# Design Review: A Nanobody Against a MarR-Family Transcriptional Regulator

One tryptophan stands out at this site. It lies in a helix of the target, a MarR-family transcriptional regulator, and its broad aromatic side chain is surrounded by a mostly greasy patch with acidic residues and an arginine nearby. MarR-family proteins are DNA-binding regulators of transcription. The binder is a nanobody, and this review follows changes to it, each tried on the best design so far. Every structure here is a model, and whether a change helps, hurts or leaves binding alone is a computed judgment, not a measurement.

Target sequence: MDAESLMKKYMVDDDSRKQAIFASIFVMQNKLQTTCDKLDPELTMKQWLLLAIADSVDETLTLTKLGELMGCSRQNVKKLAIALEKKGFIEIEQNEKDSRAICLVTKDRVQEYSKKVRGMQEKVLQLLFEDFTEKEVEQLFFGIMKLSIGIENVKNYVENNDVGE

Starting binder sequence: EVQLVESGGGLVQAGGSLGLSCSASGLDFSTYTMGWYRQAPGKQREFVARIESDGDTEYADTVKGRFTISRDNAKNTVYLQMNSLKPEDTAVYYCSSQRLYGFKYWGQGTLVTVSS

Co-folded model of the target and the binder:
């Protein structure tokens, strides 16, 4: 069976396209992380993502809220935050008597870093979308946002079938 | 290259008014969220006002009712009209722009001094 026959099968069948999209999320995440981690000598992609989220909002975010936004555990966020703090990008602050209210405050080094890497990041995005039209980017963006809602549906299903908590 | 250039800062008496503007270049201005932040000596930079691409606005409680943010997409410019100014409004005011999942772009700042 040749590759063209396999591609035709997946291109005409909606269920096959859904399966391919699902698998591609995992494969592309791995490929992007591996490739982009080689480009930035200061931050890994996960560290970058945490910092970008923390910088993009006007409120101080808890580790729990950051975990919700990143799709990972509070423990994973804490590991990333400790690394960013040691690198001088953030300060980890604890609310008075509530140890669960640990928050991140971004420091001025974030602005210095963003200026330094801006050209490289713009080039990466240019190359990544080089073969896309503006309409194709818009369609993909909308599809990704709807898929994030679909992930919440799956999460709710799993929670309803995992009795107990 | 993205550039944000603030102007309109200066010395003004308490109770007075001042208008700030920020000219943006190197971005598709109409699609960006624009904002104003300020930093008094020895304090952290704080949020003042934000205007979304669709015109929705948000204000810090300390300026609500006194300050008005607006944008002119044809001129790639965001404005901050500051009325009923108080000495505690004295700060360097920064223009900012951002999109989802990215670092904010910042201007160089413009100094506003409110004398008592």
């Amino acid at each position: 069976m040749d590759a063209e026959s396999l591609m035709k099968k997946y291109m005409v069948d909606d269920d096959s396209r859904k399966q391919a999209i699902f698998a591609s999320i995992f494969v592309m995440q791995n490929k992007l992380q591996t490739t982009c981690d080689k480009l930035d000598p200061e931050l890994t992609m996960k560290q970058w993502l945490l910092l970008a989220i923390a910088d993009s909002v006007d409120e101080t975010l808890t580790l729990t809220k950051l975990g919700e936004l990143m799709g990972c555990s509070r423990q994973n966020v804490k590991k990333l935050a400790i690394a960013l703090e040691k690198k001088g990008f953030i300060e980890i602050e604890q609310n008075e008597k509530d140890s669960r209210a640990i928050c991140l405050v971004t420091k001025d080094r974030v602005q210095e870093y963003s200026k330094k890497v801006r050209g490289m990041q713009e080039k990466v995005l240019q190359l990544l979308f080089e073969d896309f039209t503006e309409k194709e980017v818009e369609q993909l963006f909308f599809g990704i946002m709807k898929l994030s809602i679909g992930i919440e549906n799956v999460k709710n299903y799993v929670e309803n079938n995992d009795v107990g908590e | 290259e993205v550039q944000l250039v603030e102007s309109g800062g200066g010395l003004v008496q308490a109770g007075g008014s001042l208008g700030l503007s920020c000219s943006a270049s190197g971005l598709d201005f109409s699609t960006y969220t624009m904002g104003w932040y300020r930093q008094a000596p020895g304090k952290q930079r704080e949020f003042v006002a934000r205007i979304e691409s669709d015109g929705d606005t948000e204000y810090a409680d300390t300026v609500k009712g006194r300050f008005t943010i607006s944008r002119d997409n044809a001129k790639n410019t965001v404005y901050l009209q500051m009325n009923s100014l108080k000495p505690e409004d004295t700060a360097v005011y920064y223009c900012s722009s951002q999109r989802l999942y990215g670092f904010k772009y910042w201007g160089q700042g413009t100094l506003v001094t409110v004398s008592s």

Residues are numbered sequentially along each chain as shown, not by an antibody scheme.

## The site and the starting contacts

The tryptophan is the target's Trp48. In the starting model, the binder's Phe103, in CDR3, fills the patch around it, touching Trp48, Leu51, Ala52, Asp55, Val110, Tyr113 and Ser114. Next to it, Lys104 forms a salt bridge with the target's Asp58, and both its backbone and its side chain hydrogen-bond to Asp55. Tyr101 rests on Ile53, Tyr105 covers Arg118, and the Gln98 side chain hydrogen-bonds to the backbone of the target's Ser56.

CDR2 contributes Arg50, which forms a salt bridge with Asp58. The framework adds Tyr37 and Phe47, also at Asp58, and Trp106 at Gln111. A variant's changes are carried forward only if it is predicted to beat the best design so far.

## Asp58, Arg118 and the aromatic pocket

The first variant is R50Y/Y105W. It replaces the arginine paired with Asp58 and the tyrosine lying against Arg118. Here's what R50Y/Y105W does to this binder in the model: it lowers predicted affinity, so the starting design stays. Neither new side chain is placed reliably. Tryptophan is bulkier than tyrosine and may crowd Arg118, but the two changes can't be separated.

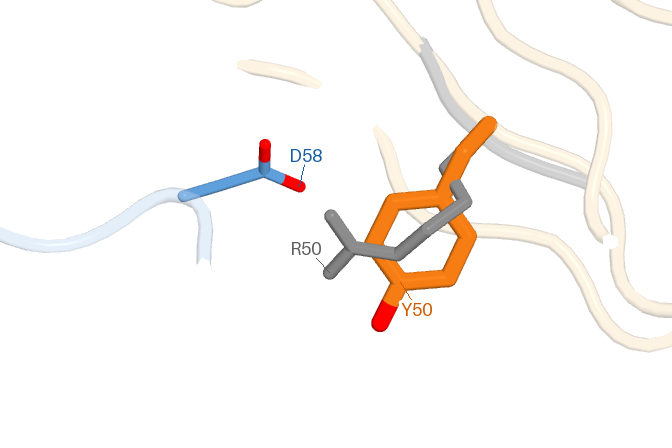
Close-up of R50Y laid onto the earlier design's pose, near the target's Asp58, with the old side chain in gray, the new one in orange and the target in blue. Dashes in these pictures mark polar contacts in a single prediction; the description keeps to bonds found in a majority of the models.

F103R/Y105F changes the pocket residue and, again, the residue over Arg118. Relative to the best design so far, F103R/Y105F makes the binder a poorer predicted binder of the target, and it is not kept. The model gives no dependable position for Arg103 or Phe105. A likely reason is that arginine brings a charge into a largely nonpolar pocket.

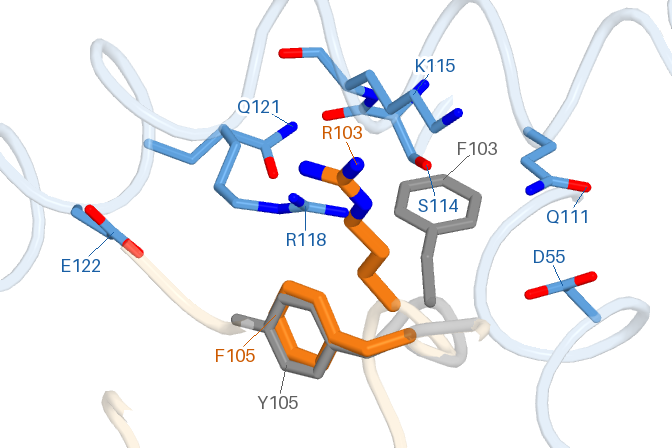
Close-up of F103R and Y105F laid onto the earlier design's pose, with target residues including Asp55, Ser114, Arg118 and Glu122.

R50L/Y105M puts nonpolar side chains at both rim positions, in place of the Asp58 salt bridge and the tyrosine on Arg118. Introduced into this binder, R50L/Y105M is a predicted neutral change for binding, and the starting design is retained. Leu50 makes only marginal contact with Asp58, while Met105 still covers Arg118 and the binder's Val2 now reaches that arginine too. The retained cover over Arg118 may help offset the lost salt bridge.

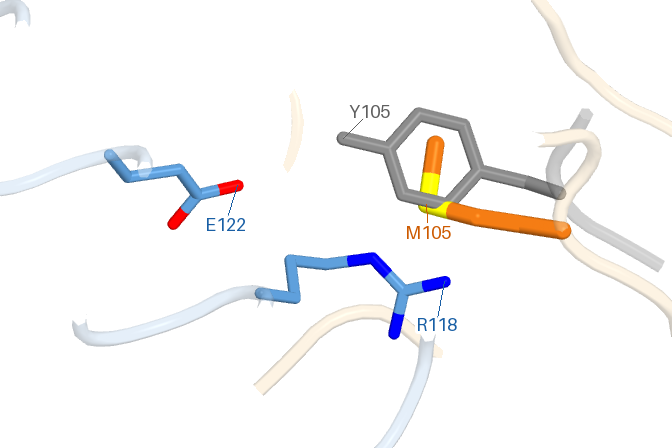
Close-up of Y105M beside the target's Arg118 and Glu122.

Q98S/F103Y shortens the side chain that hydrogen-bonds to the target's Ser56 backbone and adds a hydroxyl to the pocket phenylalanine. By the model's estimate, Q98S/F103Y is likely a setback, and neither change is adopted. Both new residues lack a trustworthy placement. The added hydroxyl may sit poorly among nonpolar neighbors, though Q98S could also contribute.

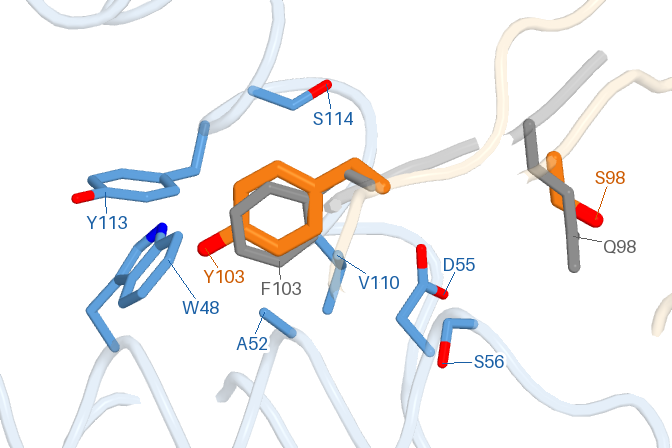
Close-up of Q98S and F103Y, with target residues including Trp48, Ala52, Ser56 and Tyr113.

R50K/F103D keeps a positive charge opposite Asp58 but replaces the pocket's aromatic ring with an acid. What the R50K/F103D variant is predicted to do to binding, relative to the best design so far, is reduce it, so the design doesn't move. Lys50 and Asp103 are both uncertain in the model. Since lysine preserves the charge at position 50, suspicion falls on F103D, which puts an acid in a greasy pocket beside the target's Asp55.

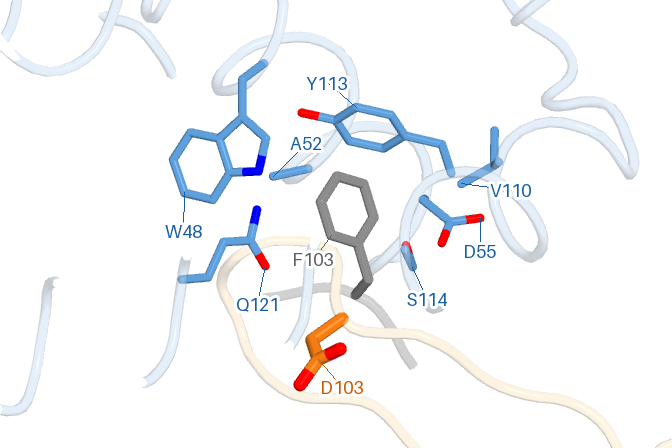
Close-up of F103D, with target residues including Trp48, Asp55, Val110 and Tyr113.

## The CDR2 edge and the loop glycine

E52D/G102Q moves to quieter positions. Glu52, in CDR2, has no lasting contact with the target, and Gly102, in CDR3, only grazes Ala52 and Ser56. Binding to the target is what is examined for the E52D/G102Q variant, and the predicted result is a loss relative to the best design so far, which remains in place. Neither replacement is positioned with confidence, and the slight original contacts don't explain the result.

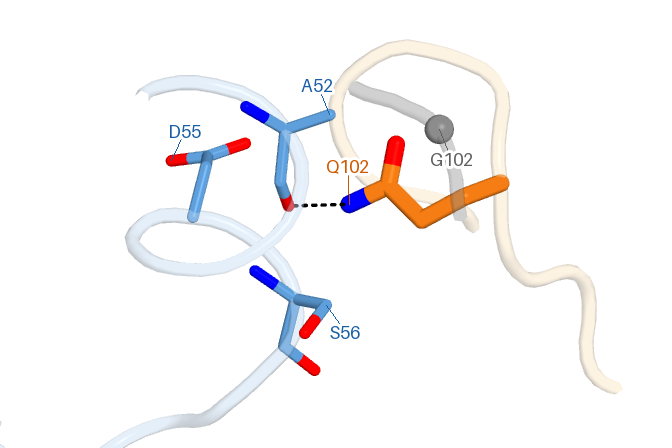
Close-up of G102Q near the target's Ala52, Asp55 and Ser56.

R50H/G102L gives up the arginine at Asp58 and places a bulkier, nonpolar side chain at the glycine. Here's what R50H/G102L is computed to do to this binder: it lowers affinity, and both changes are dropped. The model can't settle either His50 or Leu102, so the contacts offer no firm reason and no way to divide the blame.

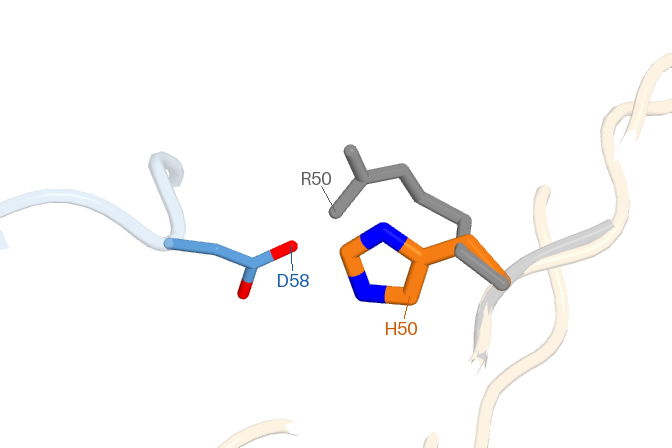
Close-up of R50H laid onto the earlier design's pose, near the target's Asp58.

R50D/K104R changes both of the binder's salt-bridge partners for Asp58. One becomes an acid; the other stays positively charged. Relative to the best design so far, R50D/K104R is expected to make the binder a poorer binder of the target, and it goes no further. Neither side chain has a reliable pose. Repulsion between Asp50 and the target's Asp58 is a plausible cause, since K104R at least preserves charge.

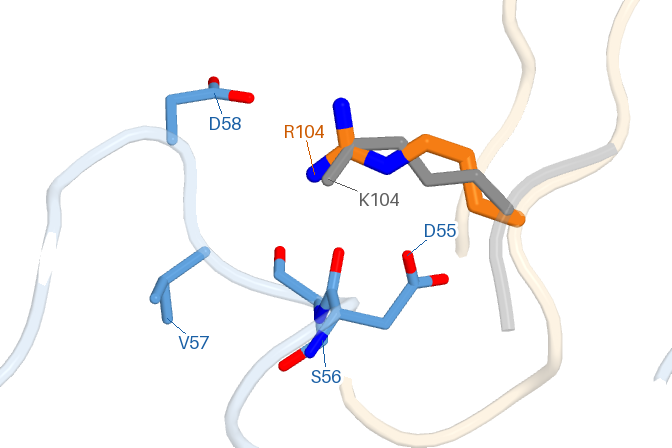
Close-up of K104R laid onto the earlier design's pose, with the target's Asp55, Ser56, Val57 and Asp58.

R50H/Q98Y brings histidine back to the Asp58 position and puts a large ring where Gln98 hydrogen-bonds to the Ser56 backbone. Introduced into this binder, R50H/Q98Y is a predicted setback for binding, and the starting design still stands. Both replacements are poorly defined in the model. The tyrosine may be too large for its spot, but the histidine could be at fault as well.

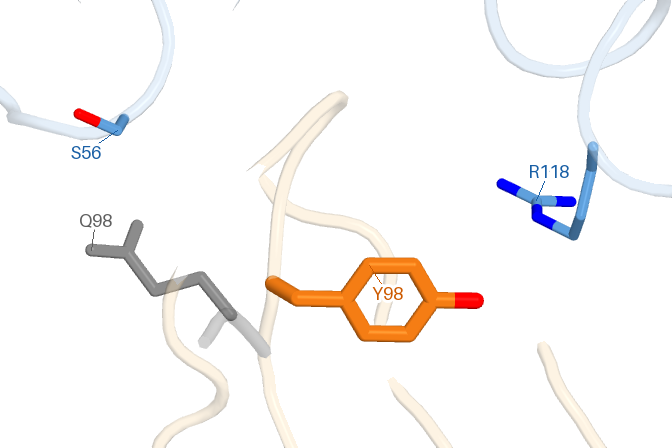
Close-up of Q98Y near the target's Ser56 and Arg118.

## The CDR3 contacts at Ser56, Ile53 and Arg118

Q98S/Y105F combines two changes already seen in other pairings. It shortens the side chain that bonds to the Ser56 backbone and removes the hydroxyl from the ring over Arg118. By prediction, Q98S/Y105F is likely an improvement, and both changes are carried forward. Ser98 has only a glancing contact with the target's Ser56, but the Lys104 side chain gains a hydrogen bond to that residue's backbone. Phe105 still covers Arg118, while Tyr37 loses some of its contact with Asp58. The new Lys104 bond may account for part of the gain.

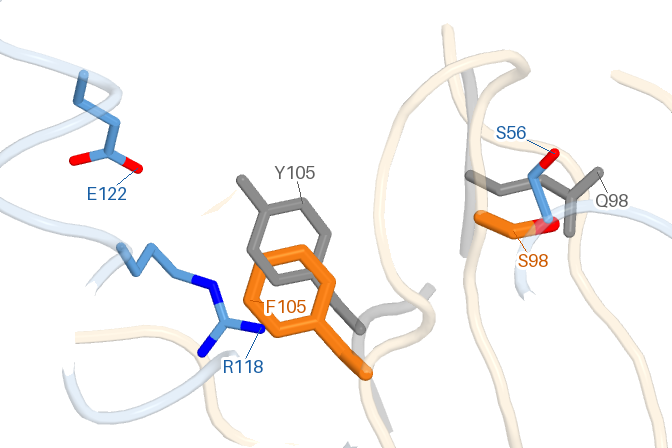
Close-up of Q98S and Y105F, with the target's Ser56, Arg118 and Glu122.

Y101F/F103W changes two aromatic residues to other aromatics, one resting on Ile53 and one filling the Trp48 pocket. What the Y101F/F103W variant does to predicted binding, relative to the best design so far, is reduce it, so Tyr101 and Phe103 stay. Yet Phe101 still touches Ile53, and Trp103 keeps every pocket contact and adds a hydrogen bond to Gln121. The contacts don't explain the loss.

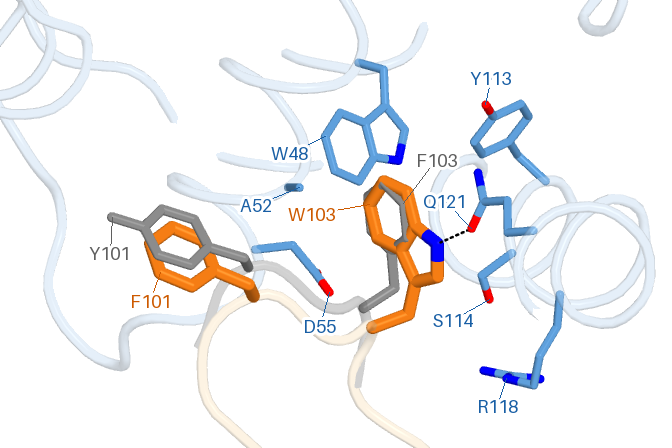
Close-up of Y101F and F103W, with target residues including Trp48, Asp55, Tyr113 and Gln121.

Y101Q/F105R replaces the rings on Ile53 and Arg118 with polar side chains, one of them charged. Binding to the target is what is examined for the Y101Q/F105R variant, and the modelled result is a loss relative to the best design so far, which is unchanged. The binder shifts to a different pose: Gln101 now touches and hydrogen-bonds to Glu122, and the Arg105 side chain bonds to the Ser56 backbone. Placing an arginine where the ring covered Arg118 probably invites charge repulsion.

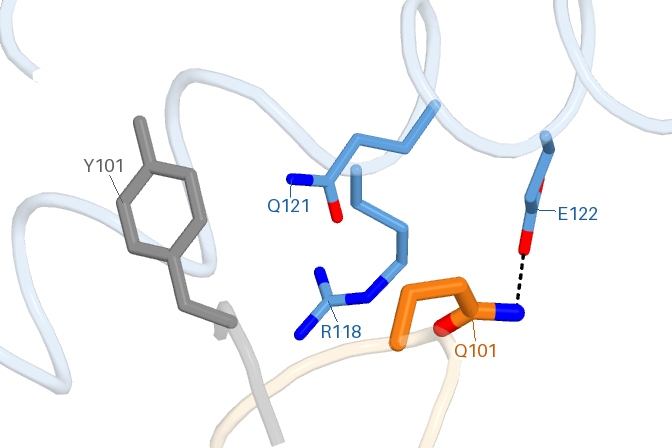
Close-up of Y101Q, with the old binder laid onto the new pose and the target's Arg118, Gln121 and Glu122 drawn.

F103Y/K104T changes the pocket ring together with the lysine that bonds to Asp55 and forms the salt bridge with Asp58. Here's what F103Y/K104T does to this binder, according to the model: it lowers affinity by a large margin, and neither change is kept. The pose moves, and both new residues lose lasting contact with the target. Threonine can't replace lysine's charge, which may explain part of the drop.

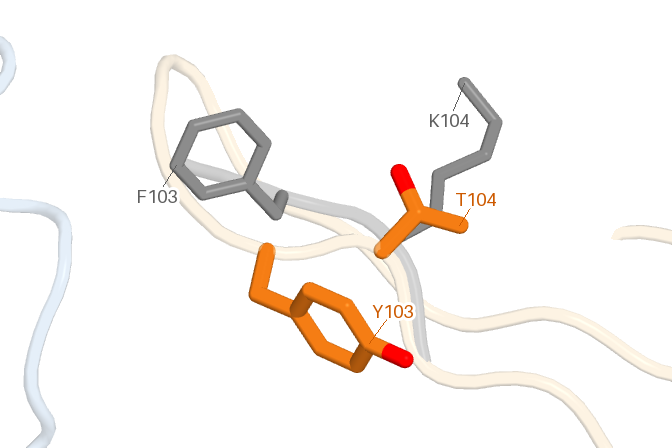
Close-up of F103Y and K104T, with the old binder laid onto the new pose and no target residue near enough to be drawn.

## CDR2 against Asp58, and the end of CDR3

R50V/G102Q swaps the Asp58 salt bridge for a small nonpolar side chain and gives the loop glycine a longer, polar one. Relative to the best design so far, R50V/G102Q makes the binder a better predicted binder of the target, and both changes are adopted. Val50 still touches Asp58, and Gln102 makes the same slight contacts as the glycine. The Tyr101 backbone gains a hydrogen bond to Ser56 as the Lys104 side chain loses its own. With one bond traded for another and a salt bridge gone, the contacts leave the gain unexplained.

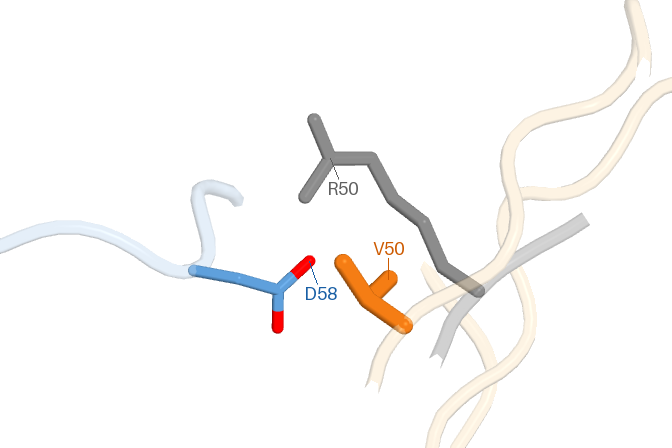
Close-up of R50V beside the target's Asp58.

E58Y/F105Y changes a CDR2 glutamate that has no lasting contact and restores the original tyrosine over Arg118. Introduced into this binder, E58Y/F105Y is a large predicted setback for binding, so Glu58 and Phe105 remain. Neither tyrosine is placed dependably. Since Tyr105 was part of the starting design, E58Y may carry much of the loss, but nothing isolates it.

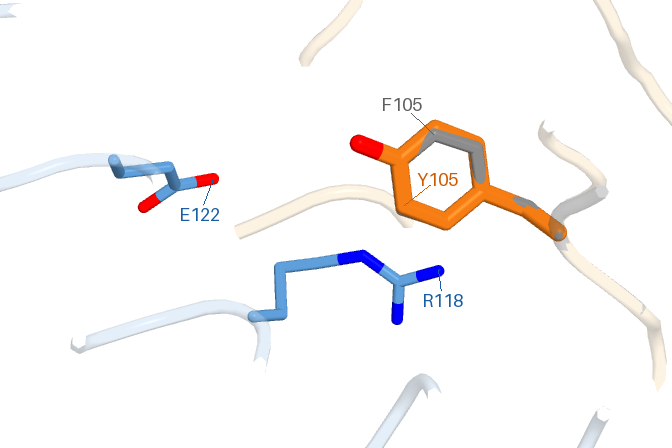
Close-up of F105Y laid onto the earlier design's pose, near the target's Arg118 and Glu122.

V50N/D56S puts a polar amide against Asp58 and removes an acid from a CDR2 position without steady contact. Computed against the best design so far, V50N/D56S is likely an improvement, and both changes are carried forward. Asn50 keeps the contact with Asp58 and adds a hydrogen bond, while the binder's new Ser56 still makes no lasting contact. The polar match between asparagine and aspartate is a reasonable explanation, though D56S may also help.

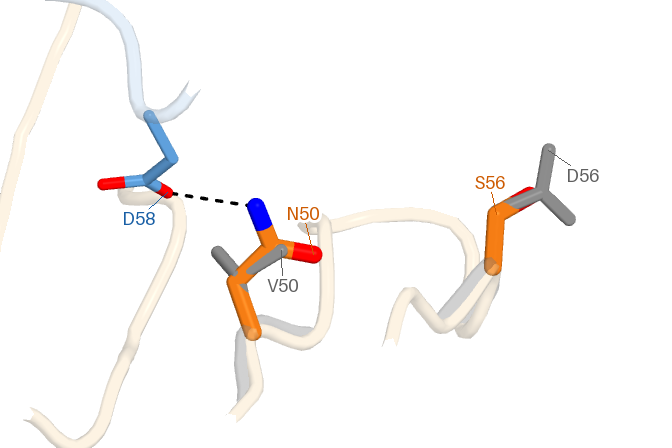
Close-up of V50N and D56S near the target's Asp58.

K104R/F105P replaces the lysine at Asp55 and Asp58 with another basic residue and the ring over Arg118 with proline. What the K104R/F105P variant is predicted to do to binding, relative to the best design so far, is reduce it severely, and neither change is taken. Arg104 keeps lysine's salt bridge and hydrogen bonds and adds contact with Asp55. Pro105 loses Arg118, Asn50 loses some contact with Asp58, and the binder's Ser98 loses a hydrogen bond to the target's Ser56 backbone. Proline's lack of an aromatic ring is the likelier problem, though the pair isn't separated.

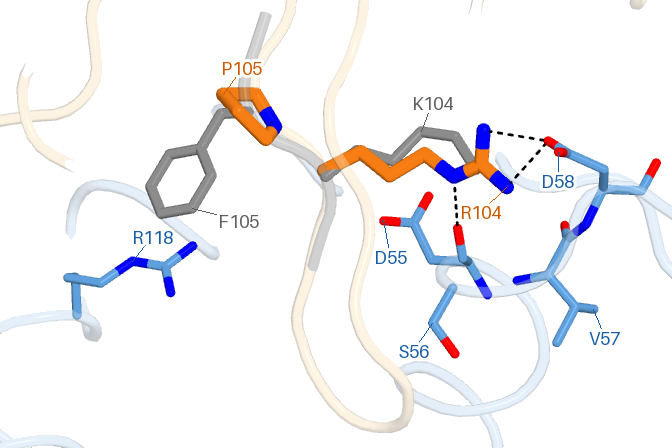
Close-up of K104R and F105P, with target residues including Asp55, Asp58 and Arg118.

## The resulting design

The best design overall carries R50N/D56S/Q98S/G102Q/Y105F relative to the start and is predicted to bind far better. Its modelled interface is confident. Phe103 fills the Trp48 pocket, Tyr101 reaches Leu49 and Ile53, and Asn50, Tyr37 and Lys104 all engage Asp58.

Final binder sequence: EVQLVESGGGLVQAGGSLGLSCSASGLDFSTYTMGWYRQAPGKQREFVANIESDGSTEYADTVKGRFTISRDNAKNTVYLQMNSLKPEDTAVYYCSSSRLYQFKFWGQGTLVTVSS

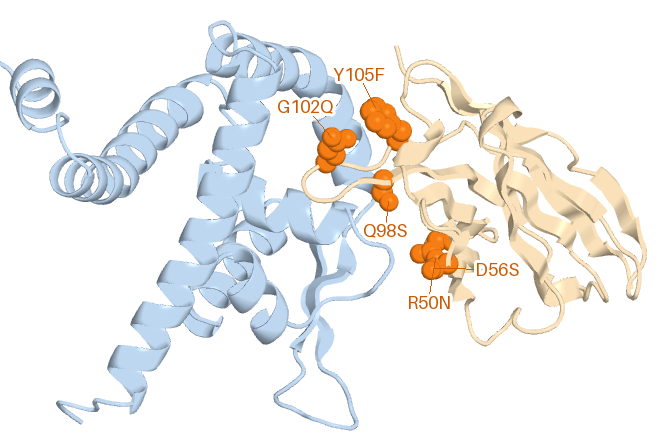
The whole final complex, with the target in pale blue, the binder in pale orange and the side chains that differ from the start shown as orange spheres.

## What this target wants from a binder

The predictions favor a phenylalanine at position 103, in the pocket around Trp48. Arginine, aspartate, tyrosine and tryptophan all appear there in losing variants, always alongside another change. Charge is the clearest thing to avoid; the case against tryptophan is weaker, because its contacts look sound.

At position 104, they favor lysine, whose positive charge suits Asp55 and Asp58. Arginine can make the same contacts but has only been tried in losing pairs. Position 105 needs a side chain that covers Arg118: phenylalanine is in the best design, and methionine looks tolerable, while arginine and proline look risky.

Position 50 doesn't need a full positive charge. Asparagine is the predicted favorite, valine and leucine are workable, and aspartate is best avoided opposite Asp58. At position 101, tyrosine remains the safest choice over Ile53, though its alternatives were never tested alone.

Serine at 98 and glutamine at 102 both appear in winning and losing pairs, so their value seems to depend on what accompanies them. Even residues without steady contact deserve care, as the variant containing E58Y suggests. The next useful step is to test the paired changes singly.